# Side-chain swaps in a minibinder against Streptomyces immunity protein 53

A phenylalanine on a target strand, met by aromatic and methionine side chains from the binder's helices, marked this site on immunity protein 53 of a Streptomyces polymorphic toxin system.

Target sequence: METWDPGYQRRTIGLEEAWDAYRRLPLHVSASFSWNDCEEETLIVGVEPEFSTVTMGRERSFWNLRVSEDEEKVPIRMGPDDYMWPRGCILPRDMGLELLQKVDDFDSLFDEYSWAEG

Starting 94-residue minibinder: RRLELAMGRRAPRRRSRSRRRREVREVLARSRVTDAEVDEIVDVPADRFVELVVRLGLDERLMSDLMFALAGLASAYPAIMARWQLLLEERRRQ

The two are predicted to dock like this:
Amino acid sequence: METWDPGYQRRTIGLEEAWDAYRRLPLHVSASFSWNDCEEETLIVGVEPEFSTVTMGRERSFWNLRVSEDEEKVPIRMGPDDYMWPRGCILPRDMGLELLQKVDDFDSLFDEYSWAEG
Amino acid sequence: RRLELAMGRRAPRRRSRSRRRREVREVLARSRVTDAEVDEIVDVPADRFVELVVRLGLDERLMSDLMFALAGLASAYPAIMARWQLLLEERRRQ
């Protein structure tokens, strides 16, 4: 599936349905989750066979979820594209699901986890 | 309370073109872009966005701000950044 493809889909779902949707995300596709009453905050995930990335869009910035302080950028492949990503922001495959299972609001997630401005 | 799940790279349909144009103009207030170039940005398809940003000489911070002003390009952030890095690498080799 092309990451810029015409197959764009947008649906409104319940929280448990979002957890299931995460488990069923096609590889090589990024997806976002936002509360339907907030257009300014979004959780963006990219899920690959051996890793994932999680980015929060808020306050007009992008913040990459970080599990270590290692800022060295290394090549990763996401979908058809290769790009340089901070090593500390390369995450376990199911990290985004952990966040979705705890989401009450995005301020809480931003405070609970470590984030690096992208 | 319900979540919006979006897959793919299209902008959400929540903002009028007028509003998007105004926000793009504000983001680019200190940039040397023409009114025609503002309209080009406002109307750009998601899959042409990065090439346009590079052609206009805009930096990564402005690209990020434009993604929010264009209402929903934010969900395409990984792919946008990958294309940004690729185009910068190609220019560096020339």
């Amino acid at each position: 599936m092309e990451t810029w493809d015409p197959g764009y889909q947008r649906r409104t779902i319940g929280l448990e349905e979002a957890w299931d949707a995460y488990r069923r995300l096609p590889l090589h596709v990024s997806a976002s989750f936002s509360w339907n009453d907030c257009e300014e905050e979004t959780l963006i995930v990219g899920v690959e066979p051996e890793f994932s990335t999680v980015t929060m869009g808020r306050e007009r910035s992008f913040w990459n979820l970080r599990v270590s302080e290692d800022e060295e950028k290394v090549p990763i492949r996401m979908g058809p594209d290769d790009y340089m990503w901070p090593r500390g922001c390369i995450l376990p495959r199911d990290m985004g699901l952990e966040l979705l299972q705890k989401v009450d609001d995005f301020d809480s997630l931003f405070d609970e986890y470590s984030w690096a401005e992208g | 309370r319900r979540l919006e799940l979006a897959m793919g790279r299209r902008a959400p349909r929540r903002r009028s073109r007028s509003r998007r144009r105004r926000e793009v103009r504000e983001v680019l207030a200190r940039s040397r872009v023409t009114d025609a170039e503002v309209d080009e940005i406002v109307d750009v398809p998601a899959d042409r966005f990065v090439e346009l940003v590079v052609r206009l000489g805009l930096d990564e911070r402005l690209m990020s701000d434009l993604m929010f002003a264009l209402a929903g390009l934010a969900s395409a952030y990984p792919a946008i950044m990958a294309r940004w890095q690729l185009l910068l690498e190609e220019r560096r080799r020339q």

That phenylalanine, F62, touched binder M67, F68 and Y77. Elsewhere, binder residues L3 to M7 formed a strand that hydrogen-bonded to the target backbone along Q9 to I13 and S32 to S34. All structures and binding effects described here were computed, and none was measured. Each candidate was made from, and compared with, the working design, meaning the best one up to that point.

## R10F

Predicted affinity held steady with R10F. The binder's loop arginine had only grazed target Y8, and phenylalanine merely brushed W4, D5 and Y8, suggesting a peripheral position. Binder Q85 lost its hydrogen bond to the target M84 backbone. The swap was not kept.

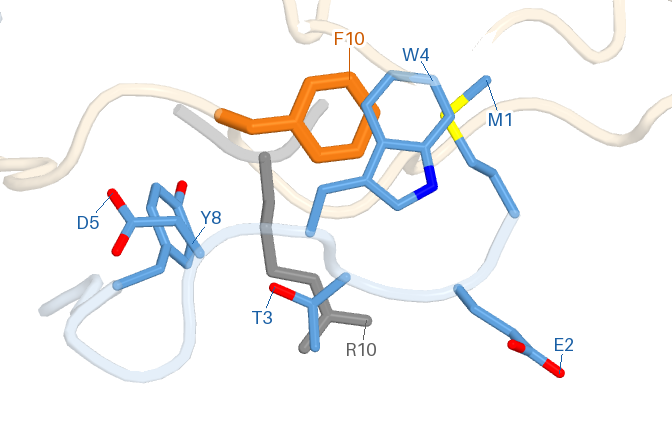
R10F, with the old side chain in gray, the new one in orange, and target residues including W4, D5 and Y8 in blue. Only one of the repeated predictions is pictured each time, with dashes for its possible hydrogen bonds; the text counts only contacts that most of the models share.

## G8Y

G8Y weakened the modelled interaction and was dropped. The loop glycine had lightly touched target Y8 and S30, whereas the candidate could not be placed reliably. A large ring may not have fitted, or the loop may have needed glycine's flexibility.

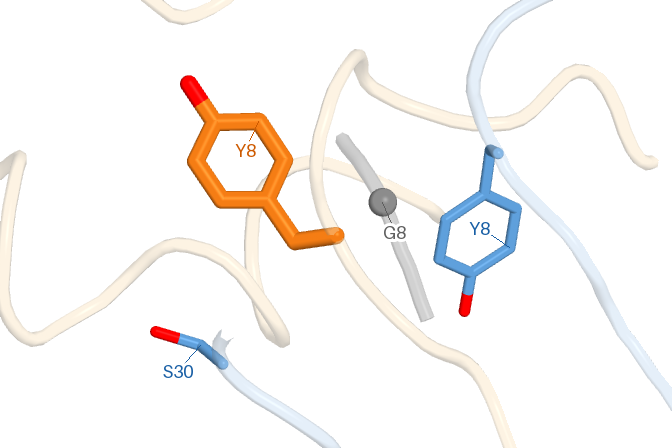
G8Y beside target Y8 and S30.

## A76T

The A76T candidate was level in predicted affinity and was set aside. Neither alanine nor threonine made lasting contact with the target from this loop position.

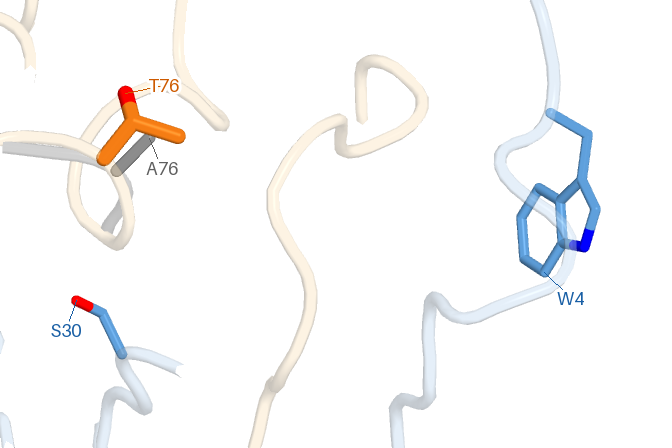
A76T with target W4 and S30.

## S75H

With S75H, the modelled interaction stayed about as strong. Serine's backbone had hydrogen-bonded to target S30, while histidine only skimmed Y8, S30, S32 and I44. Those light touches may have offset the missing bond. The loop retained serine.

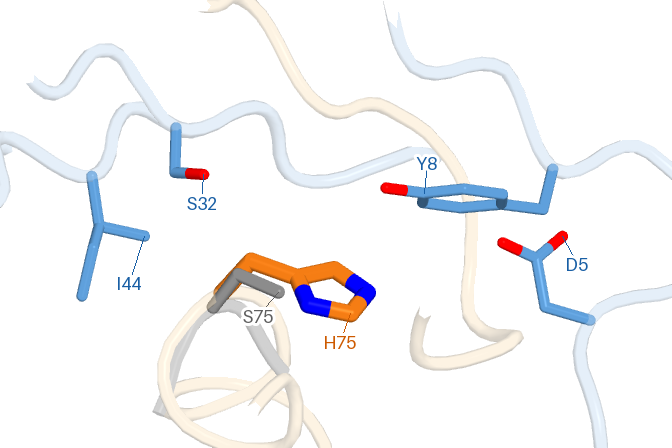
S75H near target Y8, S32 and I44.

## A6N

A6N made no appreciable difference to predicted affinity. Like alanine, asparagine on the binder strand rested against target Y8 and paired with the S32 backbone, and it added a hydrogen bond to Y8. Such a bond may only repay the cost of displacing water. Alanine stayed.

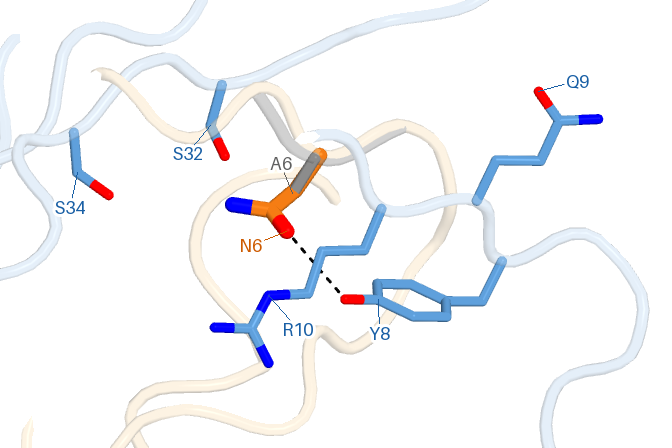
A6N with target Y8, R10 and S32.

## Y77H

Predicted affinity fell with Y77H, which was discarded. Tyrosine in binder helix 5 had lain against target T55 and F62, and the histidine candidate had no dependable pose. The smaller, more polar ring probably covered this patch less well.

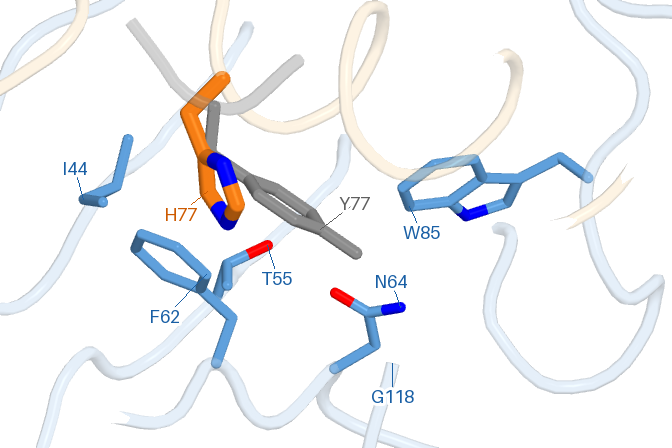
Y77H among target I44, T55 and F62.

## A71G

A71G strengthened the modelled interaction and entered the working design. Neither residue at this loop position held a steady target contact, so the effect appeared indirect. Binder P78 gained packing against target M78, binder M81 met target Y83, and the binder D65 backbone bonded to target R60, while binder R2 lost a bond to the target T12 backbone. Glycine may have let the flanking helices settle more closely.

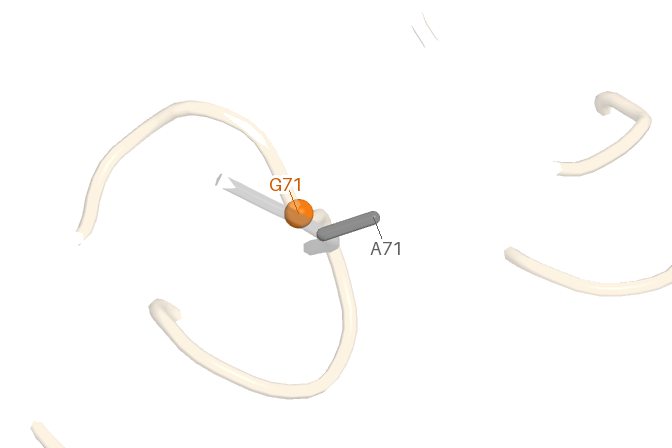
A71G, with no target residue near enough to be drawn.

## R9L

The modelled interaction was essentially unchanged by R9L, so the loop kept arginine. Leucine preserved the packing against target W4 and replaced the salt bridge to D5 with a hydrogen bond from its own backbone. The charge pair seemed dispensable.

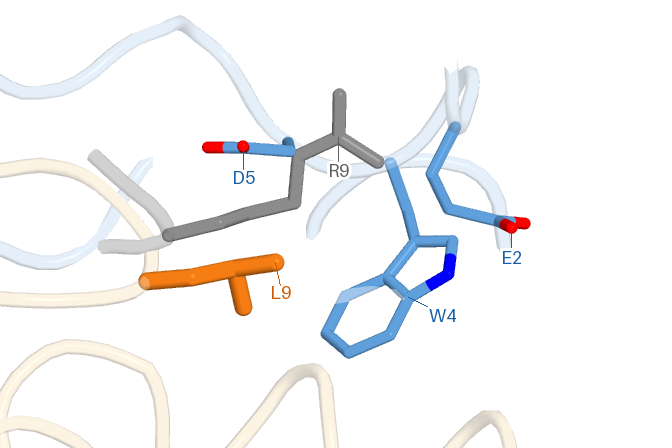
R9L beside target W4 and D5.

## R2E

Reversing a loop charge with R2E left predicted affinity where it was. Glutamate maintained the packing on target T12 and the backbone bonds to N36, adding a further hydrogen bond to N36. This position seemed to work mainly through its backbone, and the swap was not adopted.

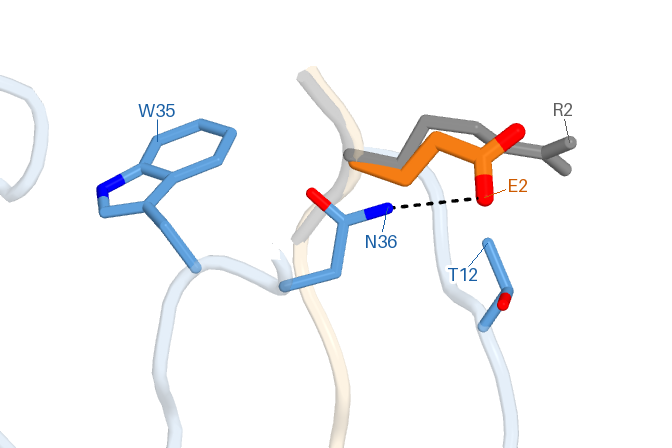
R2E with target T12, W35 and N36.

## R15N

R15N was neutral for predicted affinity and was passed over. Arginine's salt bridge to target E39 gave way to a glancing touch from asparagine. Salt bridges from flexible loops often contribute little, which may have applied here.

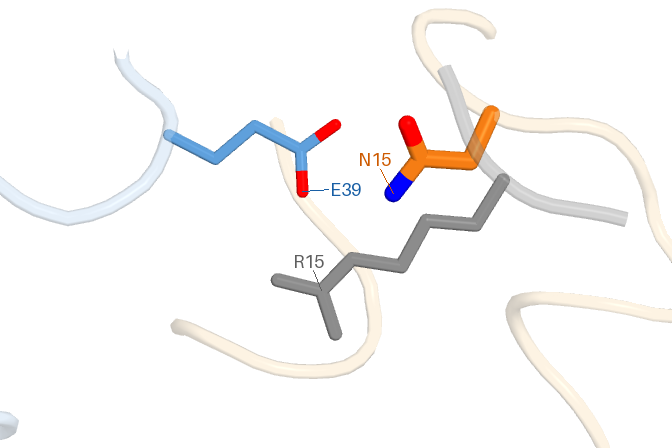
R15N next to target E39.

## Y77M

The modelled interaction became far weaker with Y77M, and tyrosine remained. Where tyrosine had pressed against target T55 and F62, methionine yielded no trustworthy arrangement of the complex. Together with Y77H, this suggested that neither a small ring nor a flexible hydrophobic chain could replace tyrosine's broad ring and hydroxyl.

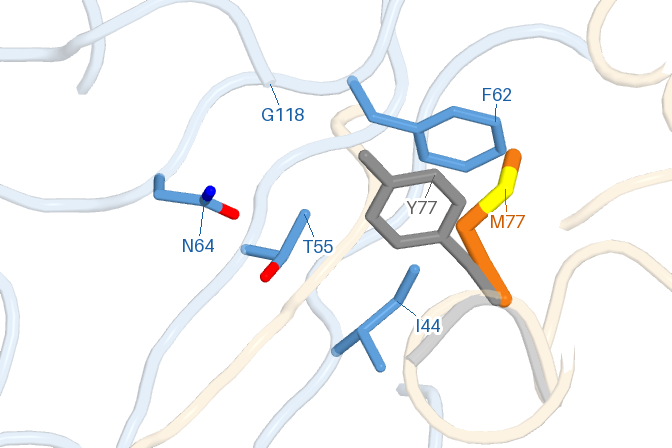
Y77M laid onto the earlier design's pose, with target I44, T55 and F62.

## D65E

Predicted affinity rose with D65E, which was carried forward. Aspartate in binder helix 4 had bonded through its backbone to target R60, yet glutamate scarcely touched R60, so its own contacts did not explain the gain. Elsewhere, binder E23 formed a salt bridge with R60 and binder S64 reached target F62, although binder R15 also neared the like-charged R60. A small rearrangement may have been responsible.

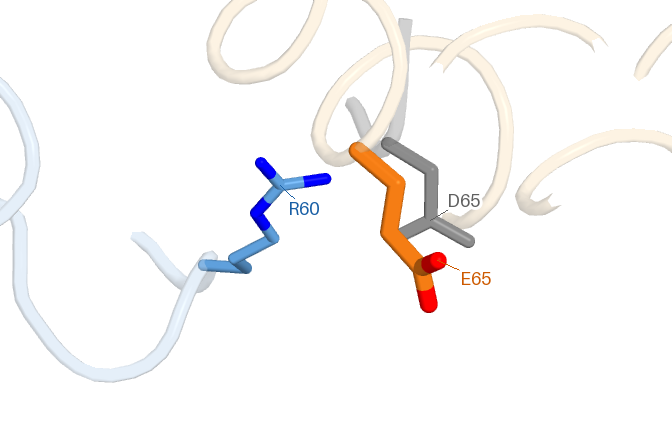
D65E beside target R60.

## A82S

A82S sent predicted affinity sharply down and was rejected. Serine in helix 5 kept alanine's packing against target D81 and Y83 and even added a bond to the D82 backbone. However, salt bridges from binder R1 to target D104 and binder R83 to target D81 disappeared, as did binder R61's bond to the target R60 backbone. Accommodating the hydroxyl may have disturbed the wider interface.

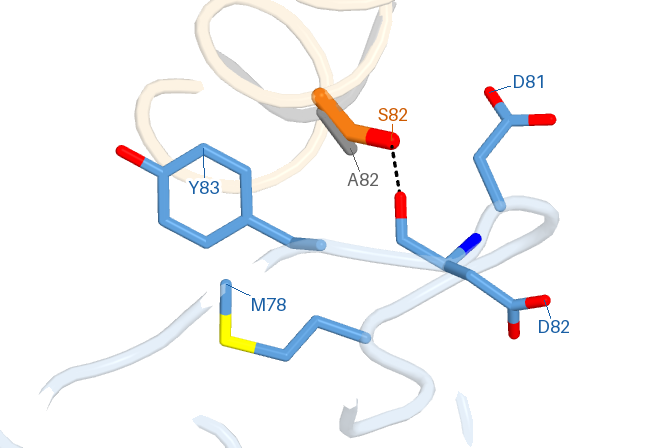
A82S with target D81, D82 and Y83.

## R83Y

A much weaker modelled interaction followed R83Y, so arginine was retained. The swap traded helix 5's salt bridge to target D81 for packing against target W4. Binder P78 moved from target M78 to target Y83, and binder L3 lost its packing on target I13. As with A82S, the D81 bridge was gone, suggesting that this acidic patch favored a positive partner.

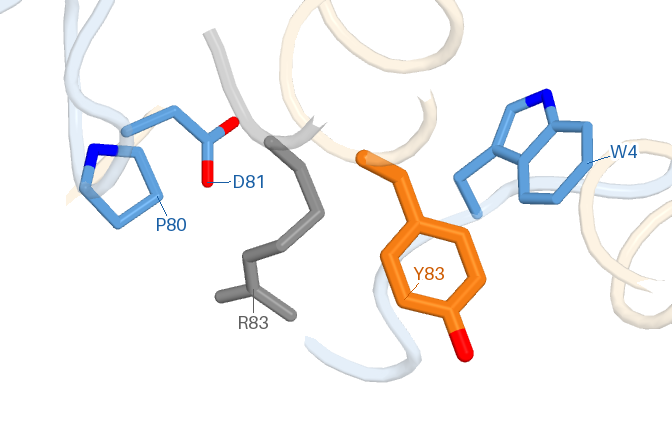
R83Y near target W4, P80 and D81.

## A6E

Predicted affinity hardly moved with A6E, which was not taken up. Glutamate preserved alanine's contacts and added a hydrogen bond to target Y8 and a salt bridge to target R10, while binder F68 lost contact with target S61. As with asparagine, extra polar contacts here brought no net benefit.

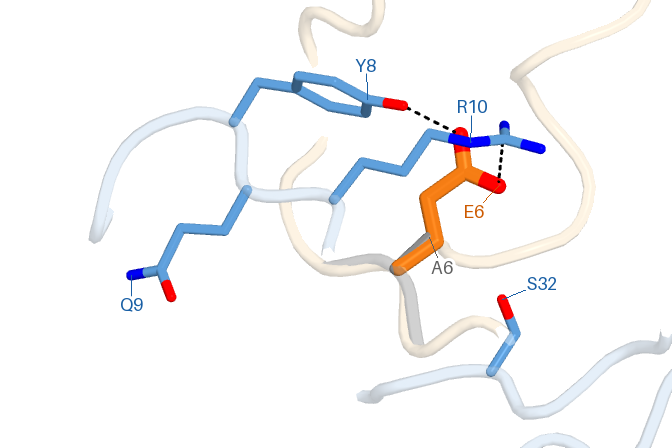
A6E with target Y8, R10 and S32.

## S64I

The modelled interaction grew stronger with S64I, and the candidate became the working design. Both side chains lay against target F62 from helix 4, but isoleucine offered more nonpolar surface, probably a better match for the ring. Target R60 also changed partners, bridging to binder E65 instead of E23 and no longer sitting near binder R15, which may have helped. Binder R1 lost its salt bridge to target D104.

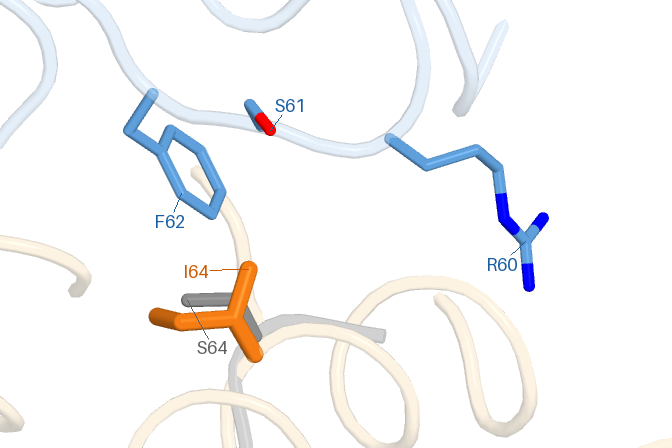
S64I beside target R60, S61 and F62.

## L3F

Predicted affinity fell steeply with L3F, and leucine stayed. Leucine had paired with the target I13 backbone and nestled among I13, F33, S34 and W35. With phenylalanine the pose shifted: the ring lay against target Q9 and V29, and its backbone bonded to S30 and S32. Binder L5 and A6 exchanged backbone partners, and binder R1 lost its hold on target W35 and D104. The ring was probably too bulky for leucine's niche, forcing the strand to pair differently.

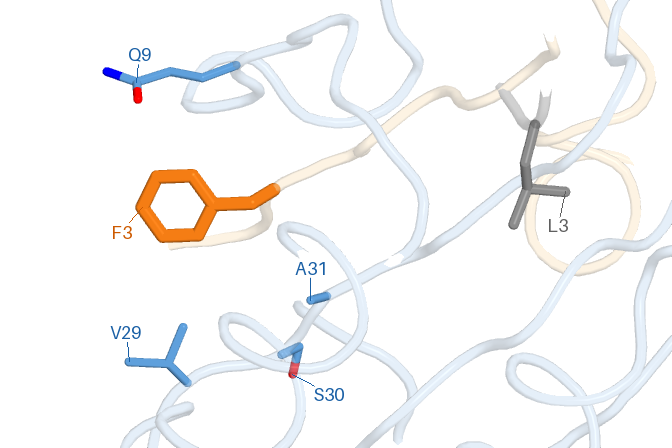
L3F with the old binder laid onto the new pose, near target Q9, V29 and S30.

## S64I+D65E+A71G

The best design overall combined S64I+D65E+A71G. Its predicted affinity was far above that of the start, and its interface was modelled with confidence.

Final sequence: RRLELAMGRRAPRRRSRSRRRREVREVLARSRVTDAEVDEIVDVPADRFVELVVRLGLDERLMIELMFALGGLASAYPAIMARWQLLLEERRRQ

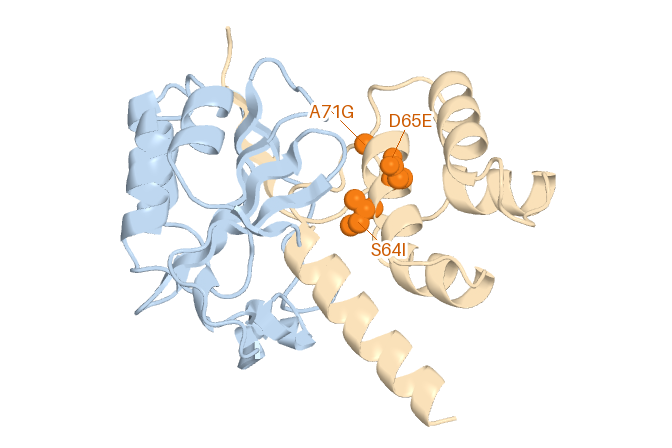
The whole final complex, with the target pale blue, the binder pale orange, and side chains that differ from the start as orange spheres.

## What the predictions favored

The predictions favored a binder strand paired with the target backbone, with leucine at position 3 fitted against target I13 and F33 to W35. Around target F62, they favored a largely nonpolar cluster of binder I64, M67, F68 and Y77, although positions 67 and 68 were never varied. Near target D81 and Y83, the preferred binder residues were a small alanine at 82 and a positive arginine at 83. Glutamate at 65, near target R60, and glycine at loop position 71 completed the preferred pattern.

Extra polar contacts at binder positions 2 and 6 left predicted affinity flat. The changes to avoid were bulky rings at 3 or 8, histidine or methionine at 77, serine at 82, and tyrosine in place of the charge at 83.